The target was a TPM domain-containing protein from the Bacteroidota/Chlorobiota group.

Target sequence: MKYLSALPLIIILVFSSNSYSQNLFPNTFEDCNTERFALEMDTTTAKIADSKLISIITTGLDQENLENVNGIMALQVIVELDGSSCLLSYDNRLNIEGFGSKLKTEIDKNLKWLEQSKKVAAIVSIRIQDGLIEFKRLGMGGDKGIHELQN

Starting minibinder sequence: MTLEEALAKLKPETRKAVEKAIKENGISEKEAASIIEYFFEYKELALKAKEGKATKEERKAMRFRKLYIDRYHNKLGDEAFEKLKKDILGGVNQ

The two are predicted to dock like this:
Amino acid sequence: MKYLSALPLIIILVFSSNSYSQNLFPNTFEDCNTERFALEMDTTTAKIADSKLISIITTGLDQENLENVNGIMALQVIVELDGSSCLLSYDNRLNIEGFGSKLKTEIDKNLKWLEQSKKVAAIVSIRIQDGLIEFKRLGMGGDKGIHELQN
Amino acid sequence: MTLEEALAKLKPETRKAVEKAIKENGISEKEAASIIEYFFEYKELALKAKEGKATKEERKAMRFRKLYIDRYHNKLGDEAFEKLKKDILGGVNQ
Repeated sequence: MKYLSALPLIIILVFSSNSYSQNLFPNTFEDCNTERFALEMDTTTAKIADSKLISIITTGLDQENLENVNGIMALQVIVELDGSSCLLSYDNRLNIEGFGSKLKTEIDKNLKWLEQSKKVAAIVSIRIQDGLIEFKRLGMGGDKGIHELQN
Repeated sequence: MTLEEALAKLKPETRKAVEKAIKENGISEKEAASIIEYFFEYKELALKAKEGKATKEERKAMRFRKLYIDRYHNKLGDEAFEKLKKDILGGVNQ
């Protein structure tokens, strides 16, 4: 556990448990509308081209040079019917930090999914290594917990 | 190279779409020239790799050029991005 300085903050978050129970990842934002979203359980509902997702995420990392960026990051994004995004939480296991505000802004303003019939939380795992970016879409619900989605 | 030199390498319809994206999306001249250069550099590296002639370092450079190209997709917009891909990379089998 990396959050030793966060123990008092965890106590505060416990008093706000309704908002915490919906966040999957430790870096959280409170400005999303979390009412009545569905889970992606077996297949993806939210659709987007990989290069658009790469464009938003790599811009959000706030790095001019990506040559030394490596690791894994996970995003929890609320996707509205019109395809608009709100970053609800993320887990940063990359070898860079300090980009959370920029990433939030880029996702909320510029990440547009295809229009869809239901509001969902999209869970995206991103692995960056030596200039390769690999995405996995993760699902939640039922007996499986968090699992990789199929297309 | 300069933006004018870079634009001169494009087909007319591609150049028009790129110029529109620069104006509408607030892309600087230096940024725009770099984007077009990335497309041509990726083309050269990808063709070299396809012929089995790319070194390990050149294959890494190729991956980063692709990444930097994709990084600009949203800022360029769909029309300019797809026309650049077709114009410059149309002969590269990915």

All structures and binding outcomes described here were computed, not measured.

The first mutant was Asp70Glu+Arg71Lys, in the binder's fourth helix. Asp70 had rested against the target's Ser51 and Ile54. Arg71 had lain along target Thr58 and Leu66, hydrogen-bonding to the backbone of Thr58, Gln63 and Glu64 and, through its own backbone, to Ser55. The predicted verdict was strongly destabilizing for binding, and the starting design remained the running best. No reliable bound arrangement emerged. Both swaps preserved charge, but lysine lacks the broad guanidinium group that lets arginine reach several backbone carbonyls at once. That may have mattered, although the longer glutamate could also have contributed.

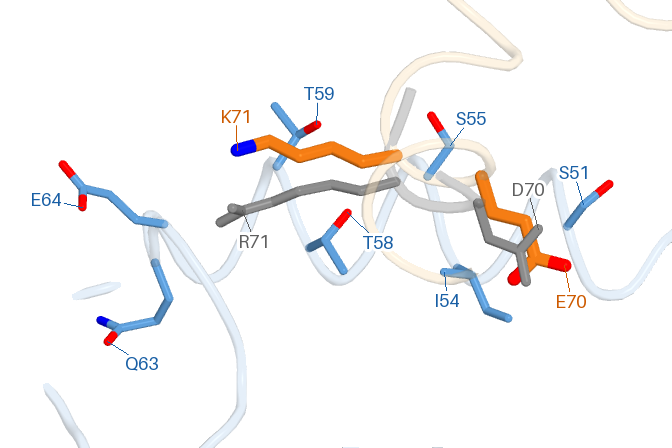
Arg71Lys and Asp70Glu near target Ser51, Ile54, Ser55, Thr58, Gln63 and Glu64, with old side chains in gray, new ones in orange and target residues in blue. Only one of the repeated predictions is pictured each time, with dashes for its possible hydrogen bonds; the text counts only contacts that most of the models share.

Arg71Phe+Phe81Arg changed the same arginine along with Phe81, which had touched target Ser51 from the binder's fifth helix. With this pair, the binder was predicted to hold the target far less avidly, and neither swap was kept. The mutant could not be placed on the target with confidence. A phenyl ring cannot donate arginine's hydrogen bonds, and position 81 had traded a hydrophobic side chain for a charged one, so either change could have been responsible.

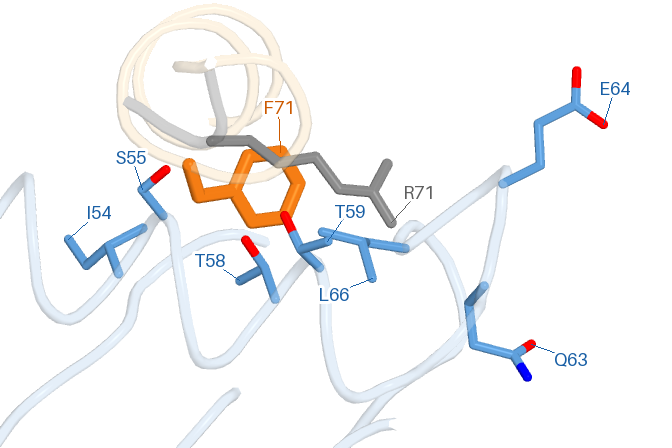
Arg71Phe, laid onto the earlier design's pose, near target Ser55, Thr58, Gln63, Glu64 and Leu66.

Lys60Ile altered a residue in the binder's fourth helix that had only grazed target Asp130. Placed in the running best, it seemed highly unfavorable to predicted binding and was dropped. The modelled complex became uncertain, which so faint a contact did not readily explain. Possibly a positive charge near the target's aspartate helped even without close pairing.

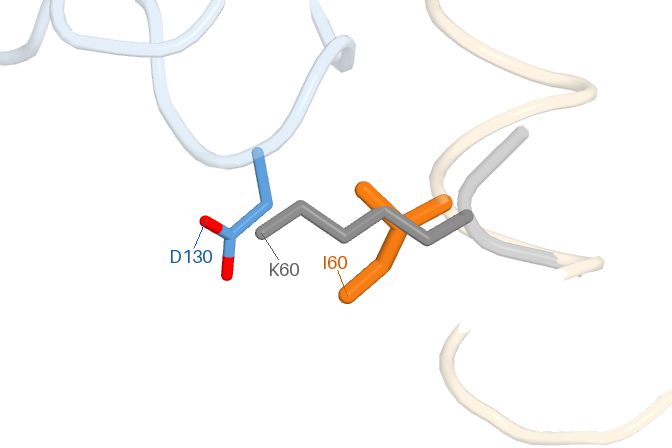
Lys60Ile beside target Asp130.

Next came Asn74Val+Lys83Met. Asn74, in the binder's fourth helix, had touched target Ile56 and made a hydrogen bond from its backbone to Ser55. Lys83, in the fifth helix, had no persistent contact with the target. The computed verdict was strongly stabilizing for binding, and this mutant became the running best, carrying both swaps forward. Val74 kept the backbone bond and nestled against Lys52, Ser55 and Ile56 on the target helix. Met83 stayed out of the interface, and Arg71 lost its contact with target Leu66. A small hydrophobic group plausibly suited Ile56 and the aliphatic stem of Lys52 better than an amide, though this mutant alone could not divide the credit.

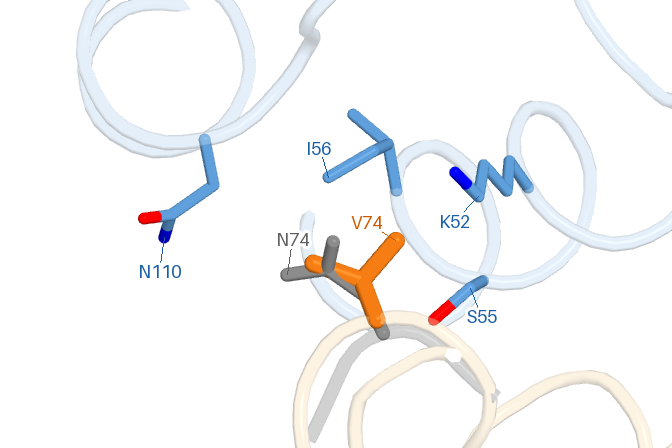
Asn74Val among target Lys52, Ser55, Ile56 and Asn110.

Phe64Met+His73Arg changed positions toward either end of the binder's fourth helix. Phe64 had covered the target loop residues Leu66, Glu67, Asp130 and Gly131, while His73 had hydrogen-bonded to target Ser51 and leaned on Ser51 and Lys52. With these swaps, the binder was expected to bind less avidly, so the running best stood. Met64 reached only Leu66 and Glu67. Arg73 kept the histidine's contacts and added a backbone bond to Ser55, but brought its positive charge close to Lys52. Elsewhere, binder Leu67, Tyr68 and Arg71 gained contacts, while Arg63 lost its salt bridge to target Asp130 and Asp70 left Ser51. Reduced loop coverage and charge repulsion were both plausible costs.

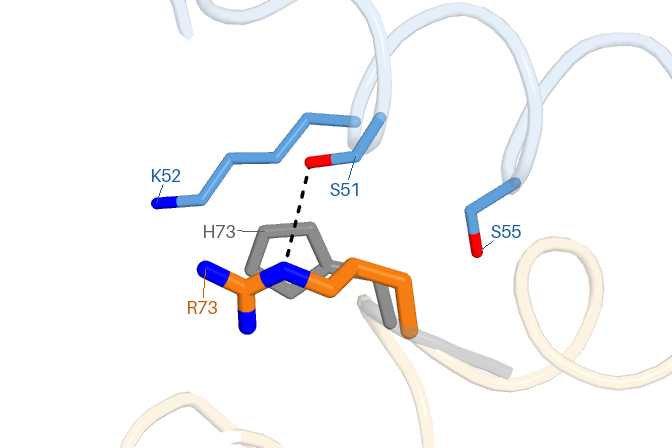
His73Arg beside target Ser51, Lys52 and Ser55.

Tyr72Ser replaced a fourth-helix residue of the binder that had just brushed target Ser55. In the running best, it appeared very unfavorable to modelled binding and was set aside. Ser72 brushed Ser55 in the same way, and binder Arg71 and Phe81 even gained contacts, so the interface did not account for the loss. The tyrosine may have been supporting the binder's own fold.

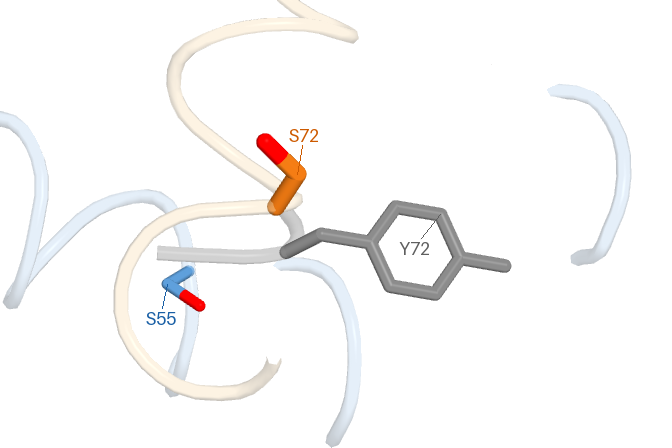
Tyr72Ser near target Ser55.

Leu67Met changed the binder leucine that sat against Leu66 and Gly131 in the target's loops and Ile133 in a strand. The swap was predicted to be strongly destabilizing for binding and was not kept. Met67 retained those partners and also reached Leu132, while binder Phe64 and Phe81 picked up contacts. However, binder Lys60 and Arg63 both lost their salt bridges to target Asp130, and Arg63 lost its hydrogen bond to that residue's backbone. The longer side chain may have shifted this end of the helix, gaining nonpolar contact at the expense of more valuable polar pairing.

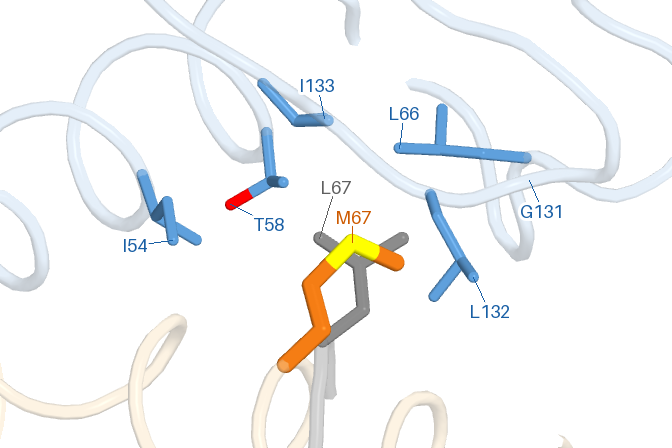
Leu67Met among target Leu66, Gly131, Leu132 and Ile133.

Arg71Thr was a single swap at the binder arginine, which in the running best lay on target Thr58, bonded to Ser55 through its own backbone and reached the backbone of Gln63 and Glu64. With threonine there, predicted binding was much weaker, and the arginine stayed. The mutant had no dependable docked position. Threonine was presumably too short to span the distance from the target's helix to the following loop. This showed that replacing Arg71 was enough by itself to upset the modelled complex.

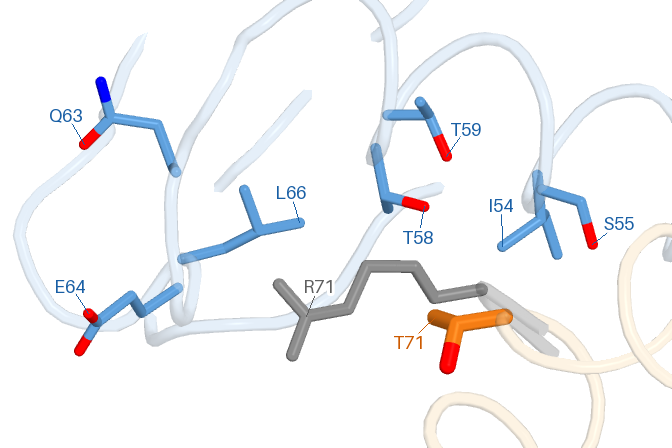
Arg71Thr near target Ser55, Thr58, Thr59, Gln63 and Glu64.

Lys60Ala shortened the binder lysine, which in the current running best touched target Asp130 and formed a salt bridge with it. The swap looked highly unfavorable to computed binding and was discarded. As with isoleucine, the binder's placement was left in doubt. A small replacement and a bulkier one had now fared alike, which suggested that the missing positive charge mattered more than size.

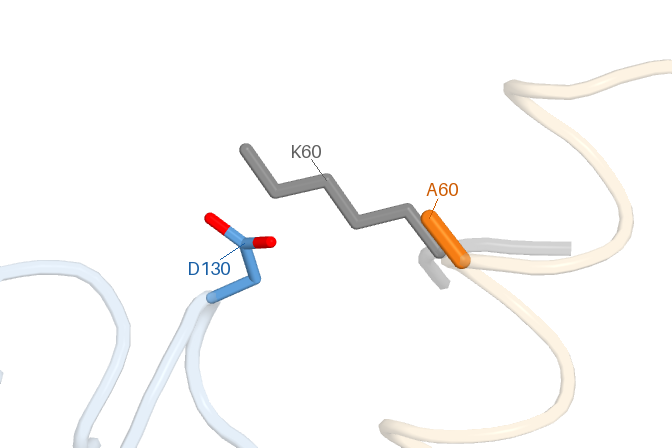
Lys60Ala beside target Asp130.

Val74Leu enlarged the binder residue that sat against target Lys52, Ser55 and Ile56. The modelled verdict was destabilizing for binding, and valine was retained. Leu74 had the same partners and the same backbone bond to Ser55, so the contacts gave no clear reason. The spot may simply have fitted a compact side chain more comfortably.

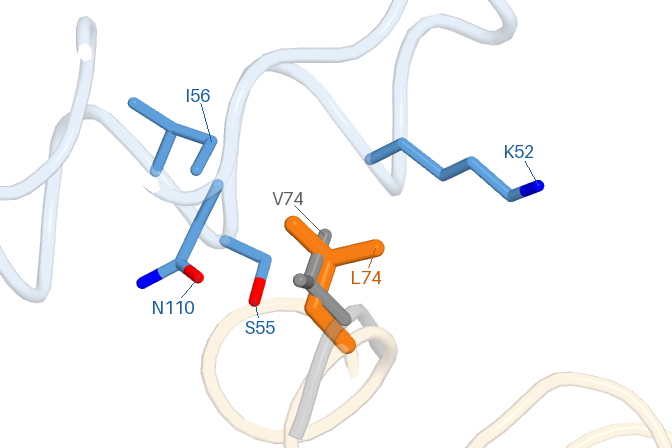
Val74Leu among target Lys52, Ser55, Ile56 and Asn110.

Leu67Ile returned to the binder residue touching target Leu66, Gly131 and Ile133. With this swap, the binder was expected to bind about as before, and the running best kept its leucine. Ile67 held on to Gly131 and Ile133 but let go of Leu66, while binder Arg63 gained a contact with Gly131. In contrast to the methionine mutant, the salt bridges to Asp130 survived. The site apparently accepted either branched aliphatic residue more readily than a longer, unbranched one.

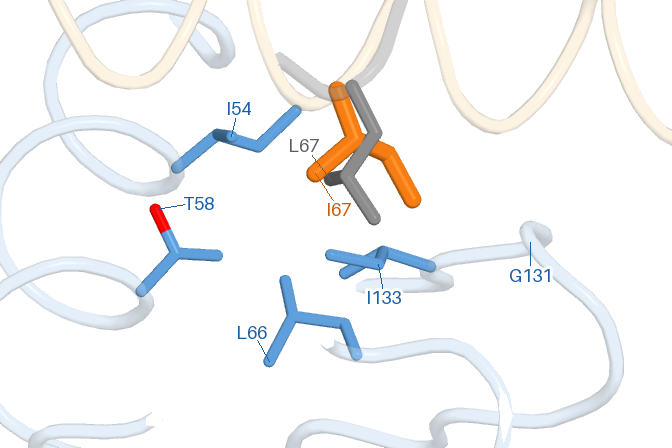
Leu67Ile among target Leu66, Gly131 and Ile133.

Val74Asn restored the binder's original residue while leaving Met83 in place, removing the valine that had met target Lys52, Ser55 and Ile56. In the running best, the reversal seemed very unfavorable to predicted binding, and it was not adopted. Asn74 kept only the Ile56 contact and the backbone bond to Ser55. Binder Arg71 regained a hydrogen bond to the Thr58 backbone, but Lys60 and Arg63 lost their salt bridges to Asp130. This pointed to valine as the main source of the earlier gain, perhaps because a snug fit here helped seat the whole helix.

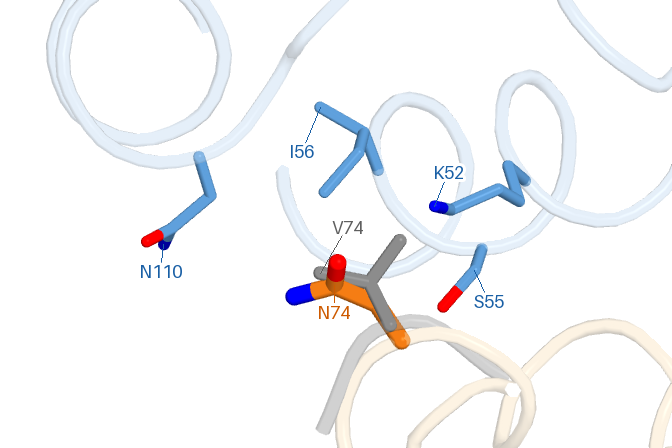
Val74Asn among target Lys52, Ser55, Ile56 and Asn110.

Asp70Leu replaced the binder aspartate that lay against Ser51 and Ile54 of the target helix. The predicted verdict was stabilizing for binding, and the mutant became the running best. Leu70 touched only Ile54, and binder His73 lost its close packing with Ser51. In exchange, Leu67 reached target Thr58, and Arg71 gained both a contact and a backbone hydrogen bond with Thr59. A leucine probably made a better neighbor for Ile54 than a carboxylate, which is costly to strip of water against a nonpolar surface.

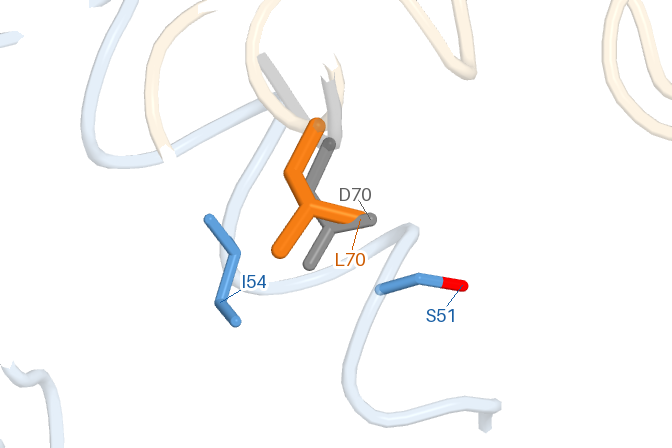
Asp70Leu beside target Ser51 and Ile54.

Tyr72His put a different ring at the binder position that only skimmed target Ser55. With histidine, the binder was predicted to bind far less avidly, and tyrosine stayed. His72 still skimmed Ser55, and His73 recovered its packing with Ser51. However, binder Arg63 lost its salt bridge to Asp130, Leu67 left Thr58, and Tyr68 lost its bond to the backbone of target Leu66. Together with the serine result, this suggested that the larger ring acted indirectly, perhaps by bracing the binding helix.

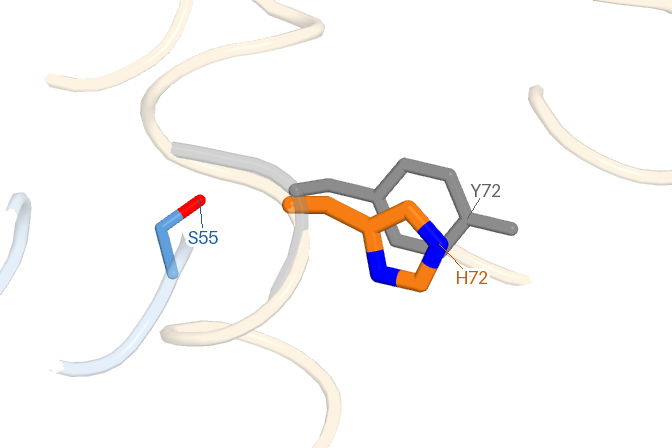
Tyr72His near target Ser55.

Tyr68Trp changed the binder tyrosine that rested on target Leu66 and hydrogen-bonded to its backbone. Placed in the running best, it appeared strongly unfavorable to computed binding and was left behind. Trp68 lay against Asn65 instead, with neither link to Leu66. Binder Arg63 also lost its salt bridge to Asp130, and Leu67 its contact with Thr58. The bulkier indole probably could not reproduce the geometry of the tyrosine hydroxyl against this loop.

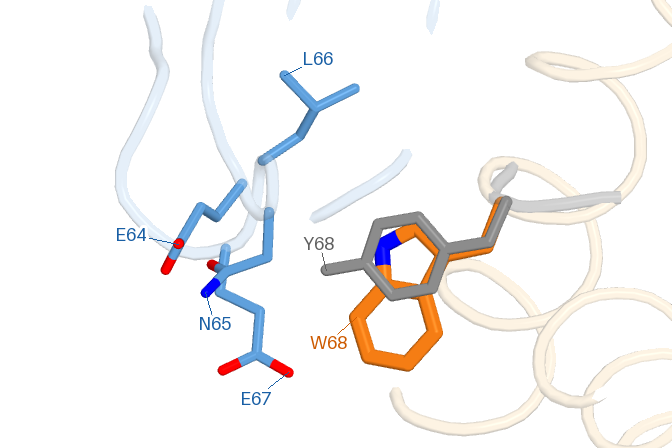
Tyr68Trp beside target Glu64, Asn65, Leu66 and Glu67.

Arg71Trp replaced the binder arginine, which by now lay along target Thr58 and Thr59, bonded through its backbone to Ser55 and Thr59, and reached the backbone of Gln63 and Glu64. The computed verdict was strongly destabilizing for binding, and the running best was unchanged. As in every earlier mutant lacking this arginine, no trustworthy complex emerged. A large, rigid ring seemed no substitute for a flexible chain tipped with several hydrogen-bond donors.

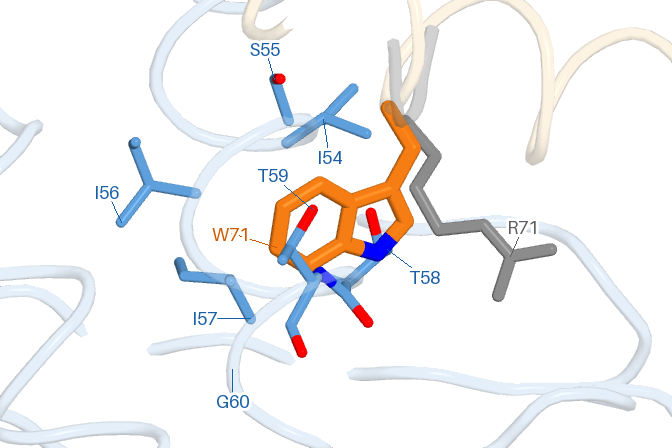
Arg71Trp, laid onto the earlier design's pose, near target Ile54, Ser55, Thr58 and Thr59.

Arg63Met+Asp78Glu altered charged residues on opposite sides of the binder's interface. Arg63 had formed a salt bridge with target Asp130, bonded to its backbone and leaned on Leu132. Asp78, in the fifth helix, had paired with target Lys52. With both swaps, the binder was expected to bind much less avidly, and neither was carried forward. Its position on the target was unresolved. Methionine could not supply arginine's polar bonds, whereas glutamate at least kept the charge, but the two effects were not separated.

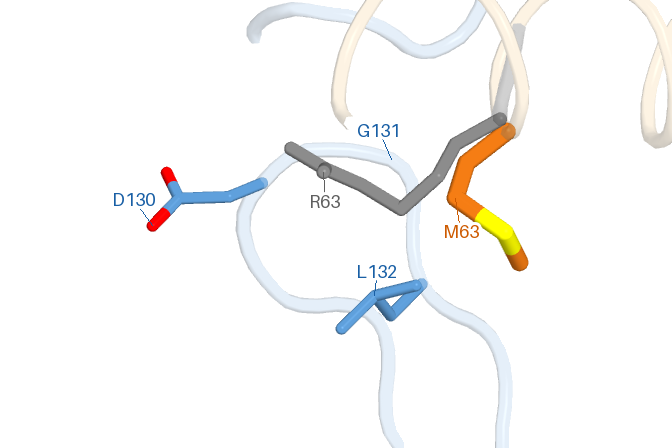
Arg63Met near target Asp130, Gly131 and Leu132.

The best design overall carried Asp70Leu+Asn74Val+Lys83Met. It was predicted to bind far better than the starting design, with a confidently modelled interface.

Final sequence: MTLEEALAKLKPETRKAVEKAIKENGISEKEAASIIEYFFEYKELALKAKEGKATKEERKAMRFRKLYILRYHVKLGDEAFEMLKKDILGGVNQ

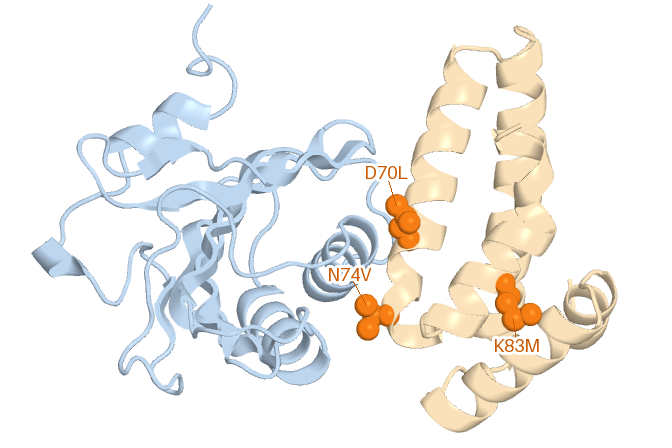
The whole final complex, with the target in pale blue, the binder in pale orange and the side chains that differ from the start as orange spheres.

The predictions favored a binder that laid one helix across the target's helix and neighboring loops, with hydrophobic residues of the right size between polar anchors. Valine was preferred at binder position 74, against target Lys52, Ser55 and Ile56, and leucine at 70, against Ile54. Leucine or isoleucine served at 67, by Gly131 and Ile133. The favored anchors were Arg71, reaching the backbone of target Gln63 and Glu64, Tyr68, bonding to the backbone of Leu66, and the positive charge of Lys60 near Asp130. Tyr72 was worth keeping despite its slight contact. Binder Arg63 at Asp130, Phe64 across the loops, His73 at Ser51 and Asp78 at Lys52 also carried the modelled interface, although each was changed only alongside another swap.

The predictions argued against replacing Arg71, removing positive charge near target Asp130, shrinking Tyr72, or using methionine at 67, tryptophan at 68, or leucine or asparagine at 74. More tentatively, they disfavored a positive charge beside target Lys52. Extra contacts did not by themselves improve predicted binding, especially when the salt bridges to Asp130 were lost along the way.